Designing a nanobody against an ABM domain-containing protein

Our target is an ABM domain-containing protein from a Solirubrobacterales bacterium: MAVGLRIKFEGGTQEQYDALHSHMGVDQNPPQGLIFHSAGPIEGGWGVIDFWQSREAFDRFVQSRLQPALQELGDRTMQTPPDVREFPVHNITKP

Our starting nanobody, numbered sequentially along the chain, is: QVQLVESGGGSVQAGGSLRLSCAASGYTSSISSMAWFRQAPGKGDERVAVINTLFGITNYADSVKGRFTISQDNAKNTVYLQMNSLKPEDTALYYCASKSMTDPDDTYKNWGQGTQVTVSS

Folding the sequences together gives this model.
Amino acid sequence: MAVGLRIKFEGGTQEQYDALHSHMGVDQNPPQGLIFHSAGPIEGGWGVIDFWQSREAFDRFVQSRLQPALQELGDRTMQTPPDVREFPVHNITKP
Amino acid sequence: QVQLVESGGGSVQAGGSLRLSCAASGYTSSISSMAWFRQAPGKGDERVAVINTLFGITNYADSVKGRFTISQDNAKNTVYLQMNSLKPEDTALYYCASKSMTDPDDTYKNWGQGTQVTVSS
């Protein structure tokens, strides 16, 4: 079942996000199972809204690519624990 | 439907160390964050350490930075608090809490019963 994820990085900045995103090479090598990724500023930090084909696909990306990138970048990327919320995807309408 | 059980508390002299454990059971795949809180006599609750269990990112209260370390063992569904250079003001009931990524808000919904830490001068 497809899932939506709302991720909030309190205190997160565009520079921190850009460092993480480019380090993982997501644009050149999109993760298997990613439907749509979006990111931008929100009140109090930085926001990400994702859609994945399954929760398992998201978990695999986190373990194999995101966690190593966070460790390698250290102080150059997000420093506070994010709030992560999941919802089941009932419908997707594409233009 | 997540249960949290703390262990590792006890009495120690100032300057000593203790390691607390928080074992999670039940529907643990929904956990996105775990935290250690403490309540000292006559004081309100203080969140001393937090870890996002998905991303591994941590944060600490200023009062414990450099002395306490939160960590996790995903295989055991357990979070630890390594407490070094303990001070008498660290005396408190320490308890863990968790957030679920499926909850509609960002509050801690699951709480342990706590483990007592006593630091004598």

Every complex here is a model, and every outcome a prediction rather than a measurement.

Round 1. We begin with the replacements F55Y and D106F. Binder F55, in CDR2, nestles among target I7, F9, F58, V62, L66, L70 and P82, while D106, in CDR3, lies against the target's like-charged D83. The variant is predicted to stick worse than the starting design, which remains our reference. Binder K99 gains a salt bridge to target D83, but Y55 loses target I7, F58 and V62, which may outweigh that gain.

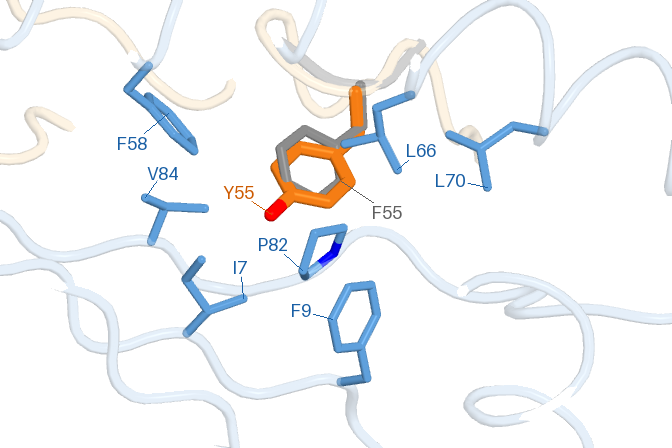
F55Y, with the old side chain gray, the new one orange, and target residues including I7, F9 and L66 blue. Each close-up shows one of several predicted models, with close polar atoms joined by dashes; the text follows the consensus of the predictions, so the two can differ.

Round 2. Next come F55Y, T58S and P104A. Binder F55 occupies that hydrophobic pocket, T58 grazes target Q79 and P81, and P104's backbone hydrogen-bonds to target R85. The computed verdict is inconsequential, so the reference stays. A104 lacks the hydrogen bond, but Y55 now keeps target I7 and reaches V84, so tyrosine seems tolerable in some company.

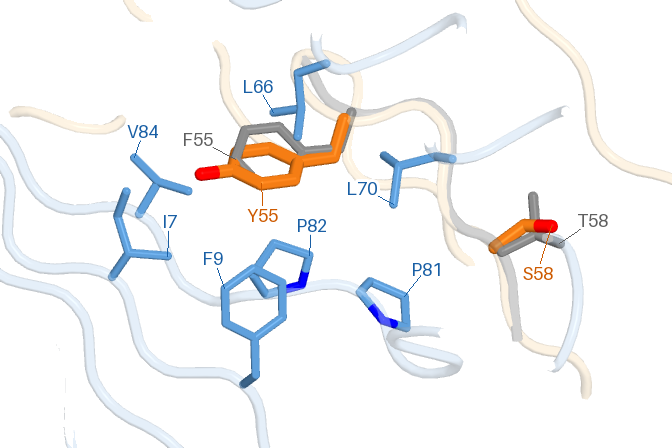
F55Y and T58S near target F9, L70, P81 and V84.

Round 3. Now take F55V and T58M, changing the pocket phenylalanine and the threonine skimming target Q79 and P81. Relative to the reference, the predicted interaction is far weaker. The binder has no reliable placement. Valine may underfill the pocket in this setting, but we cannot separate its effect from methionine's.

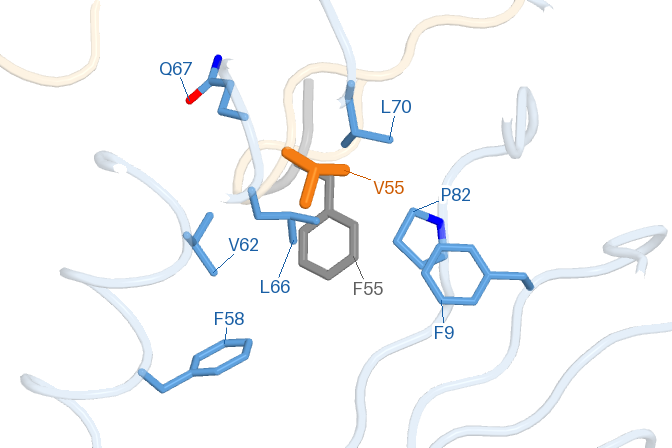
F55V amid target F9, F58, V62, L66 and L70.

Round 4. We try S32Y and P104Q. Binder S32, in CDR1, only brushes target V84, and P104 has its backbone bond to target R85. If you make these replacements, predicted binding goes up, and this becomes the reference. Y32 lies against target D83 and V84 and hydrogen-bonds to D83, which also gains a salt bridge from binder K99. Q104 keeps the backbone bond. Tyrosine's longer reach toward this target strand plausibly helps, though neither replacement is tested alone.

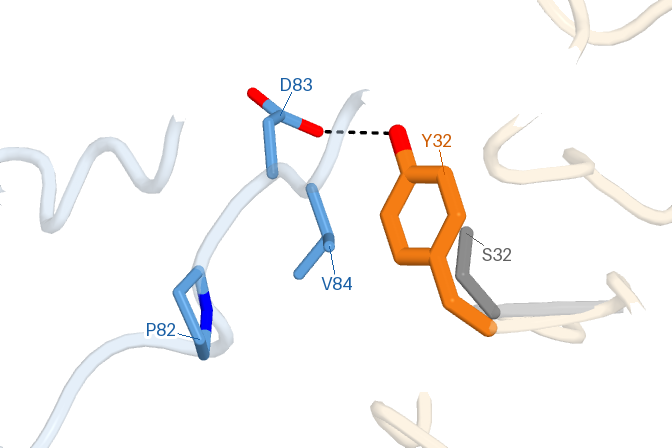
S32Y beside target P82, D83 and V84.

Round 5. Consider S29N, S30L and L54N. Binder S29's backbone bonds to target R55, and S30 grazes target R55 and E86. Binder L54 rests on target V84 and bonds through its backbone to Q67. In simulations, the variant binds far less favorably than the reference. No dependable arrangement emerges, so the loss of leucine's nonpolar surface at 54 is only one possible cause.

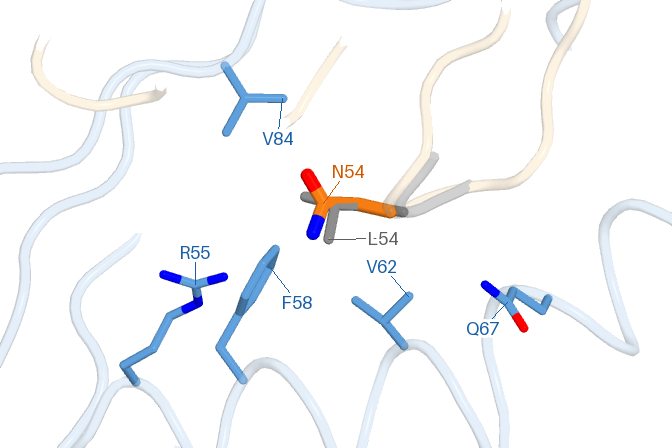
L54N among target R55, F58, V62, Q67 and V84.

Round 6. Here we make N52S and D106G. Binder N52 touches target P81 and P82, hydrogen-bonding to the latter's backbone, and D106 adjoins target D83. Following these replacements, the binder is expected to hold about as tightly as the reference, which we keep. S52 retains only target P81, and binder K99 loses its salt bridge. New hydrogen bonds from binder Q104 to target R6 and the E86 backbone may compensate.

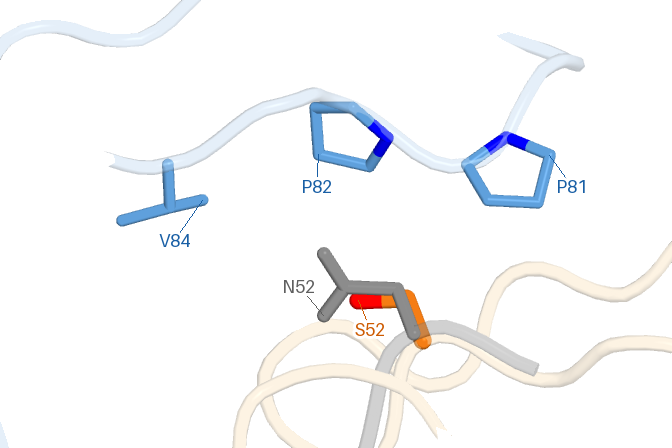
N52S beside target P81, P82 and V84.

Round 7. Now we pair F55L with D106G. Binder F55 reaches across the pocket, including target I7 and V62, and D106 sits against target D83. The binder bearing both is predicted to stick far worse than the reference. L55 loses target I7 and V62, binder L54 leaves target V84, and binder I57 leaves target L70. This combination seems to loosen CDR2's hydrophobic contacts broadly.

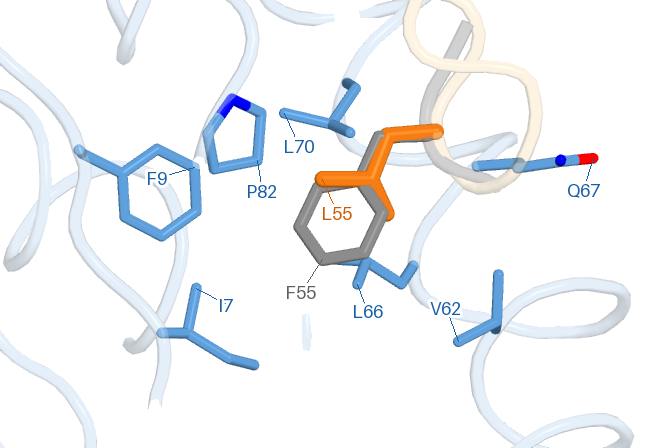
F55L amid target I7, F9, V62, L66 and L70.

Round 8. Next are T58E and S100P. Binder T58 lightly meets target Q79 and P81, as S100 does target V84. The computed verdict is strongly detrimental. The model settles on no trustworthy complex. Proline could distort CDR3, or the added charge could be unwelcome, but we have no contacts to tell us.

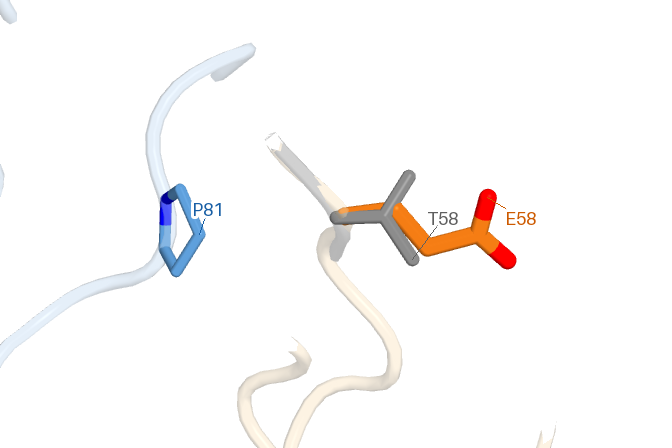
T58E near target P81, with the variant laid onto the earlier design's pose.

Round 9. We combine N52S, F55L and T58L. Binder N52 bonds to the target's P82 backbone, F55 fills the pocket, and T58 skims target Q79 and P81. Relative to the reference, the modeled interaction is stronger, so we carry all three forward. L55 touches target F9, L66, L70 and P82, just as in round 7, but its surroundings differ. Binder L54 moves from target V84 to F58, binder V50 joins S52 against target P81, and binder Y32 bonds to the target's V84 backbone. The benefit probably lies in this collective repacking.

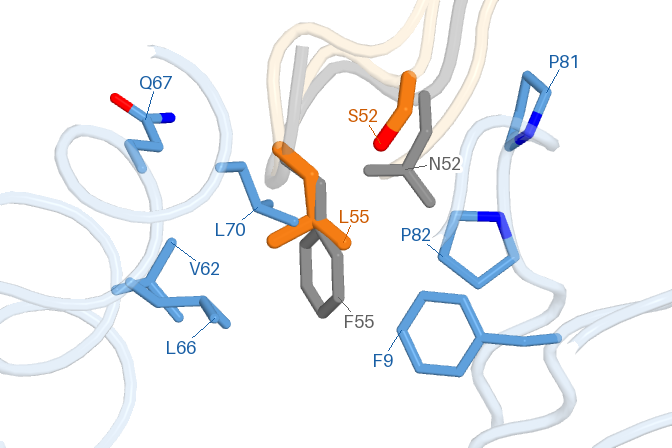
F55L and N52S near target F9, L66, L70, P81 and P82.

Round 10. Take S52V and I57V. Binder S52 touches target P81, while I57 spans target L70, Q79, T80 and P81. If you make this pair, predicted binding drops sharply. With no convincing docked structure, we can only suspect that branching crowds position 52, or that shortening 57 weakens its hold on the target loop.

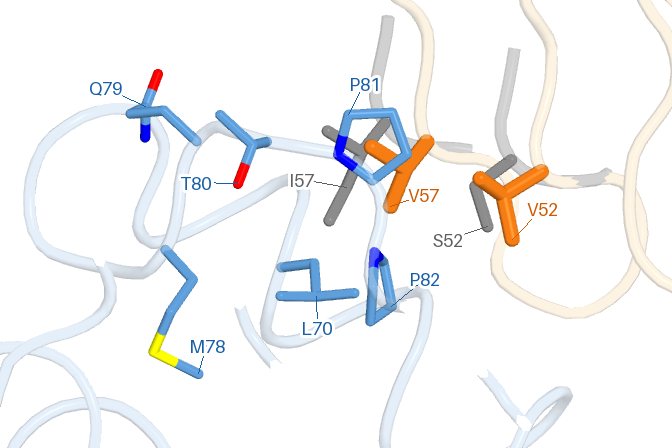
I57V and S52V beside target L70 and the M78 to P82 loop.

Round 11. We turn to L55V and L58I. Binder L55 sits in the pocket, and L58 grazes target Q79 and P81. In simulations, this variant binds about as favorably as the reference, which stays. V55 loses target F9, and binder L54 loses its bond to target Q67, perhaps offset by a bond from binder N59 to the target's Q79 backbone. Despite round 3, then, valine can serve here.

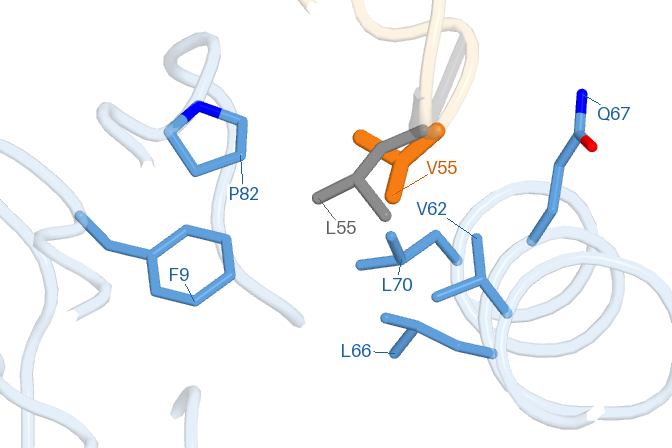
L55V amid target F9, L66, L70 and P82.

Round 12. Now come Y32N, S52T and T102A. Binder Y32 grips target D83 and V84, S52 meets target P81, and T102 leans on target E86. Following these replacements, the binder is expected to hold far less tightly than the reference. Its placement is uncertain. Smaller residues at 32 and 102 may give up the strand contacts, while threonine, like valine, puts a branch at 52.

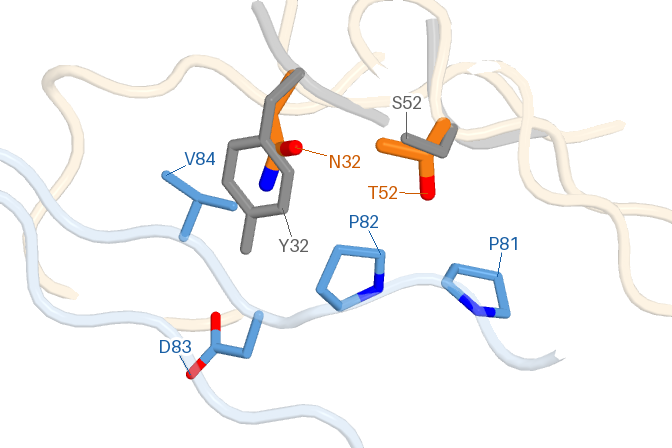
Y32N and S52T along target P81, P82, D83 and V84.

Round 13. Consider V50F and L55M. Binder V50 touches target P81, and L55 contacts target F9, L66, L70 and P82. The binder bearing these is predicted to stick far worse than the reference. F50 still meets target P81, and M55 trades target L70 for I7. Such modest contact changes do not explain so large a drop.

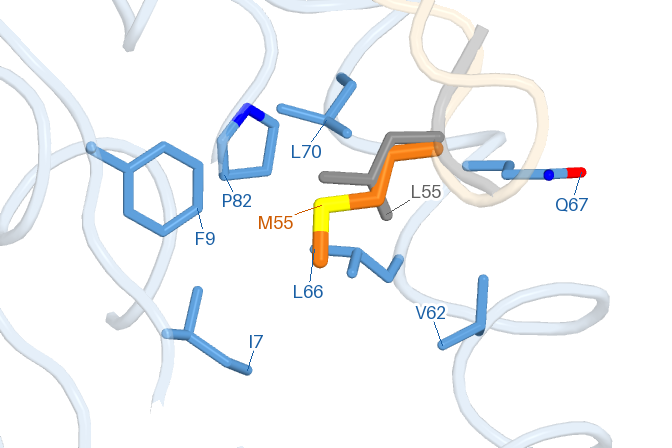
L55M amid target I7, F9, L66, L70 and P82.

Round 14. We try L54Q, L55I and M101F. Binder L54 covers target F58 and V62, beside L55 in the pocket. Binder M101 lies against target R55, V84 and E86, bonding backbone to backbone with E86. The computed verdict is heavily detrimental. The binder shifts: Q54 and I55 reach target V84, F101 rests only on target R85, and binder S29 and Y32 lose their hydrogen bonds. New bonds form along CDR2, but apparently cannot replace those anchors.

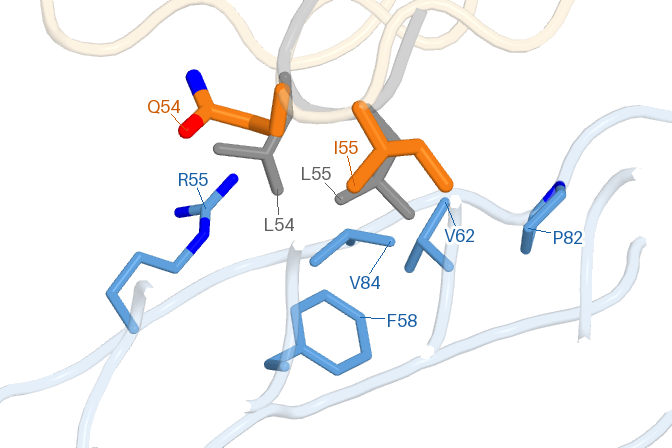
L55I and L54Q near target R55, F58, V62 and V84, with the old binder laid onto the new pose.

Round 15. Here we make S29L and I57V. Binder S29's backbone bonds to target R55, and I57 lies along target L70 and Q79 to P81. Relative to the reference, the predicted interaction is much weaker. No credible binding geometry appears. Sharing I57V with round 10 casts suspicion on that replacement, but neither round isolates it.

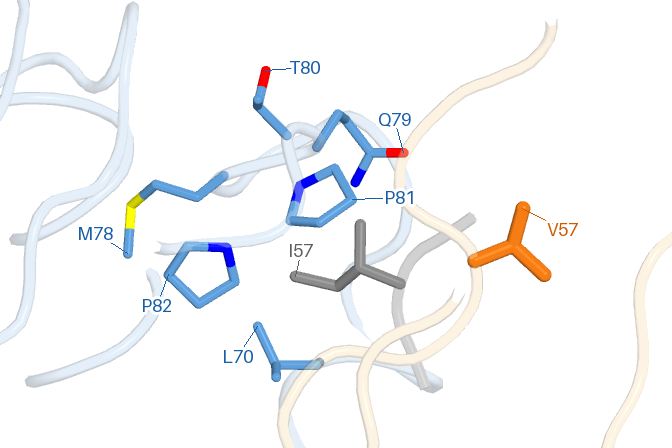
I57V near target L70, Q79, T80 and P81, with the variant laid onto the earlier design's pose.

Round 16. Take S52N, L58M and S100Y. Binder S52 rests on target P81, L58 skims target Q79 and P81, and S100 brushes target V84. If you make these replacements, predicted binding falls steeply. N52 regains its bond to the target's P82 backbone, while M58 and Y100 hardly engage. Binder V50 leaves target P81, and Y32 swaps its bond with the target's V84 backbone for one with R85. Undoing those round 9 gains may contribute.

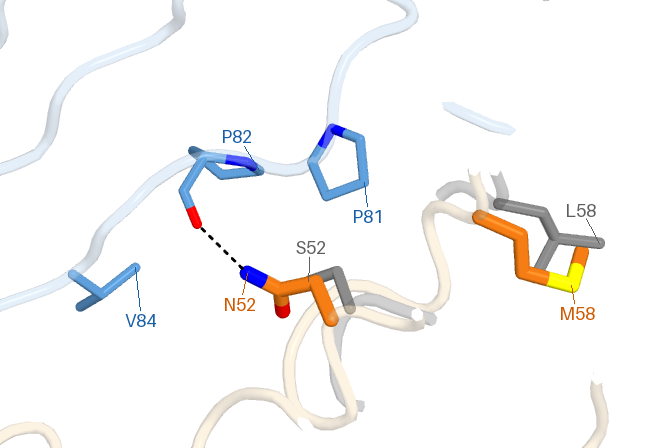
S52N and L58M beside target P81, P82 and V84.

Our best design is therefore that of round 9, carrying S32Y, N52S, F55L, T58L and P104Q. It is predicted to bind far better than the start, with moderate confidence in the modeled interface. Its sequence is: QVQLVESGGGSVQAGGSLRLSCAASGYTSSIYSMAWFRQAPGKGDERVAVISTLLGILNYADSVKGRFTISQDNAKNTVYLQMNSLKPEDTALYYCASKSMTDQDDTYKNWGQGTQVTVSS

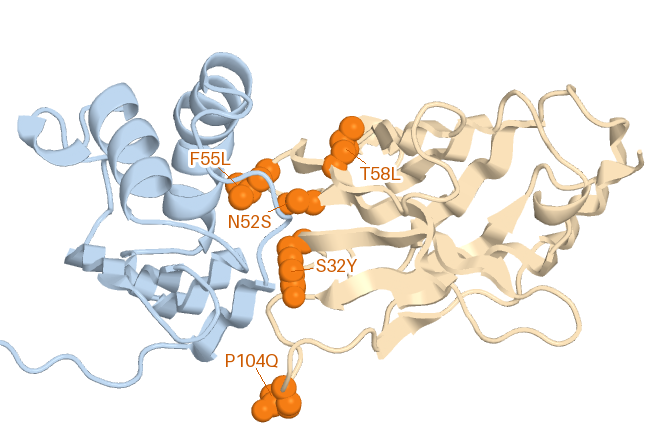
The whole final complex, with the target pale blue, the binder pale orange, and side chains that differ from the start as orange spheres.

So what does this target want? The predictions favor a hydrophobic CDR2: leucine at 54 against target F58 and V62, leucine at 55 among target F9, L66, L70 and P82, and isoleucine at 57 along the Q79 to P81 loop. The size that suits 55 seems to depend on its neighbors. Compact binder residues, V50 and S52, accommodate target P81.

Along the target's D83 to E86 strand, the predictions favor tyrosine at binder 32 for both ring contact and hydrogen bonds, a positive K99 opposite target D83, and a flexible, nonpolar M101. Backbone bonds from binder S29, M101 and Q104 hold target R55, E86 and R85, respectively.

They disfavor combinations containing polar residues at binder 54, valine or threonine at 52, valine at 57, methionine at 58, or proline or tyrosine at 100. Because every round changes several residues, treat these as cautions about combinations rather than rules for single positions.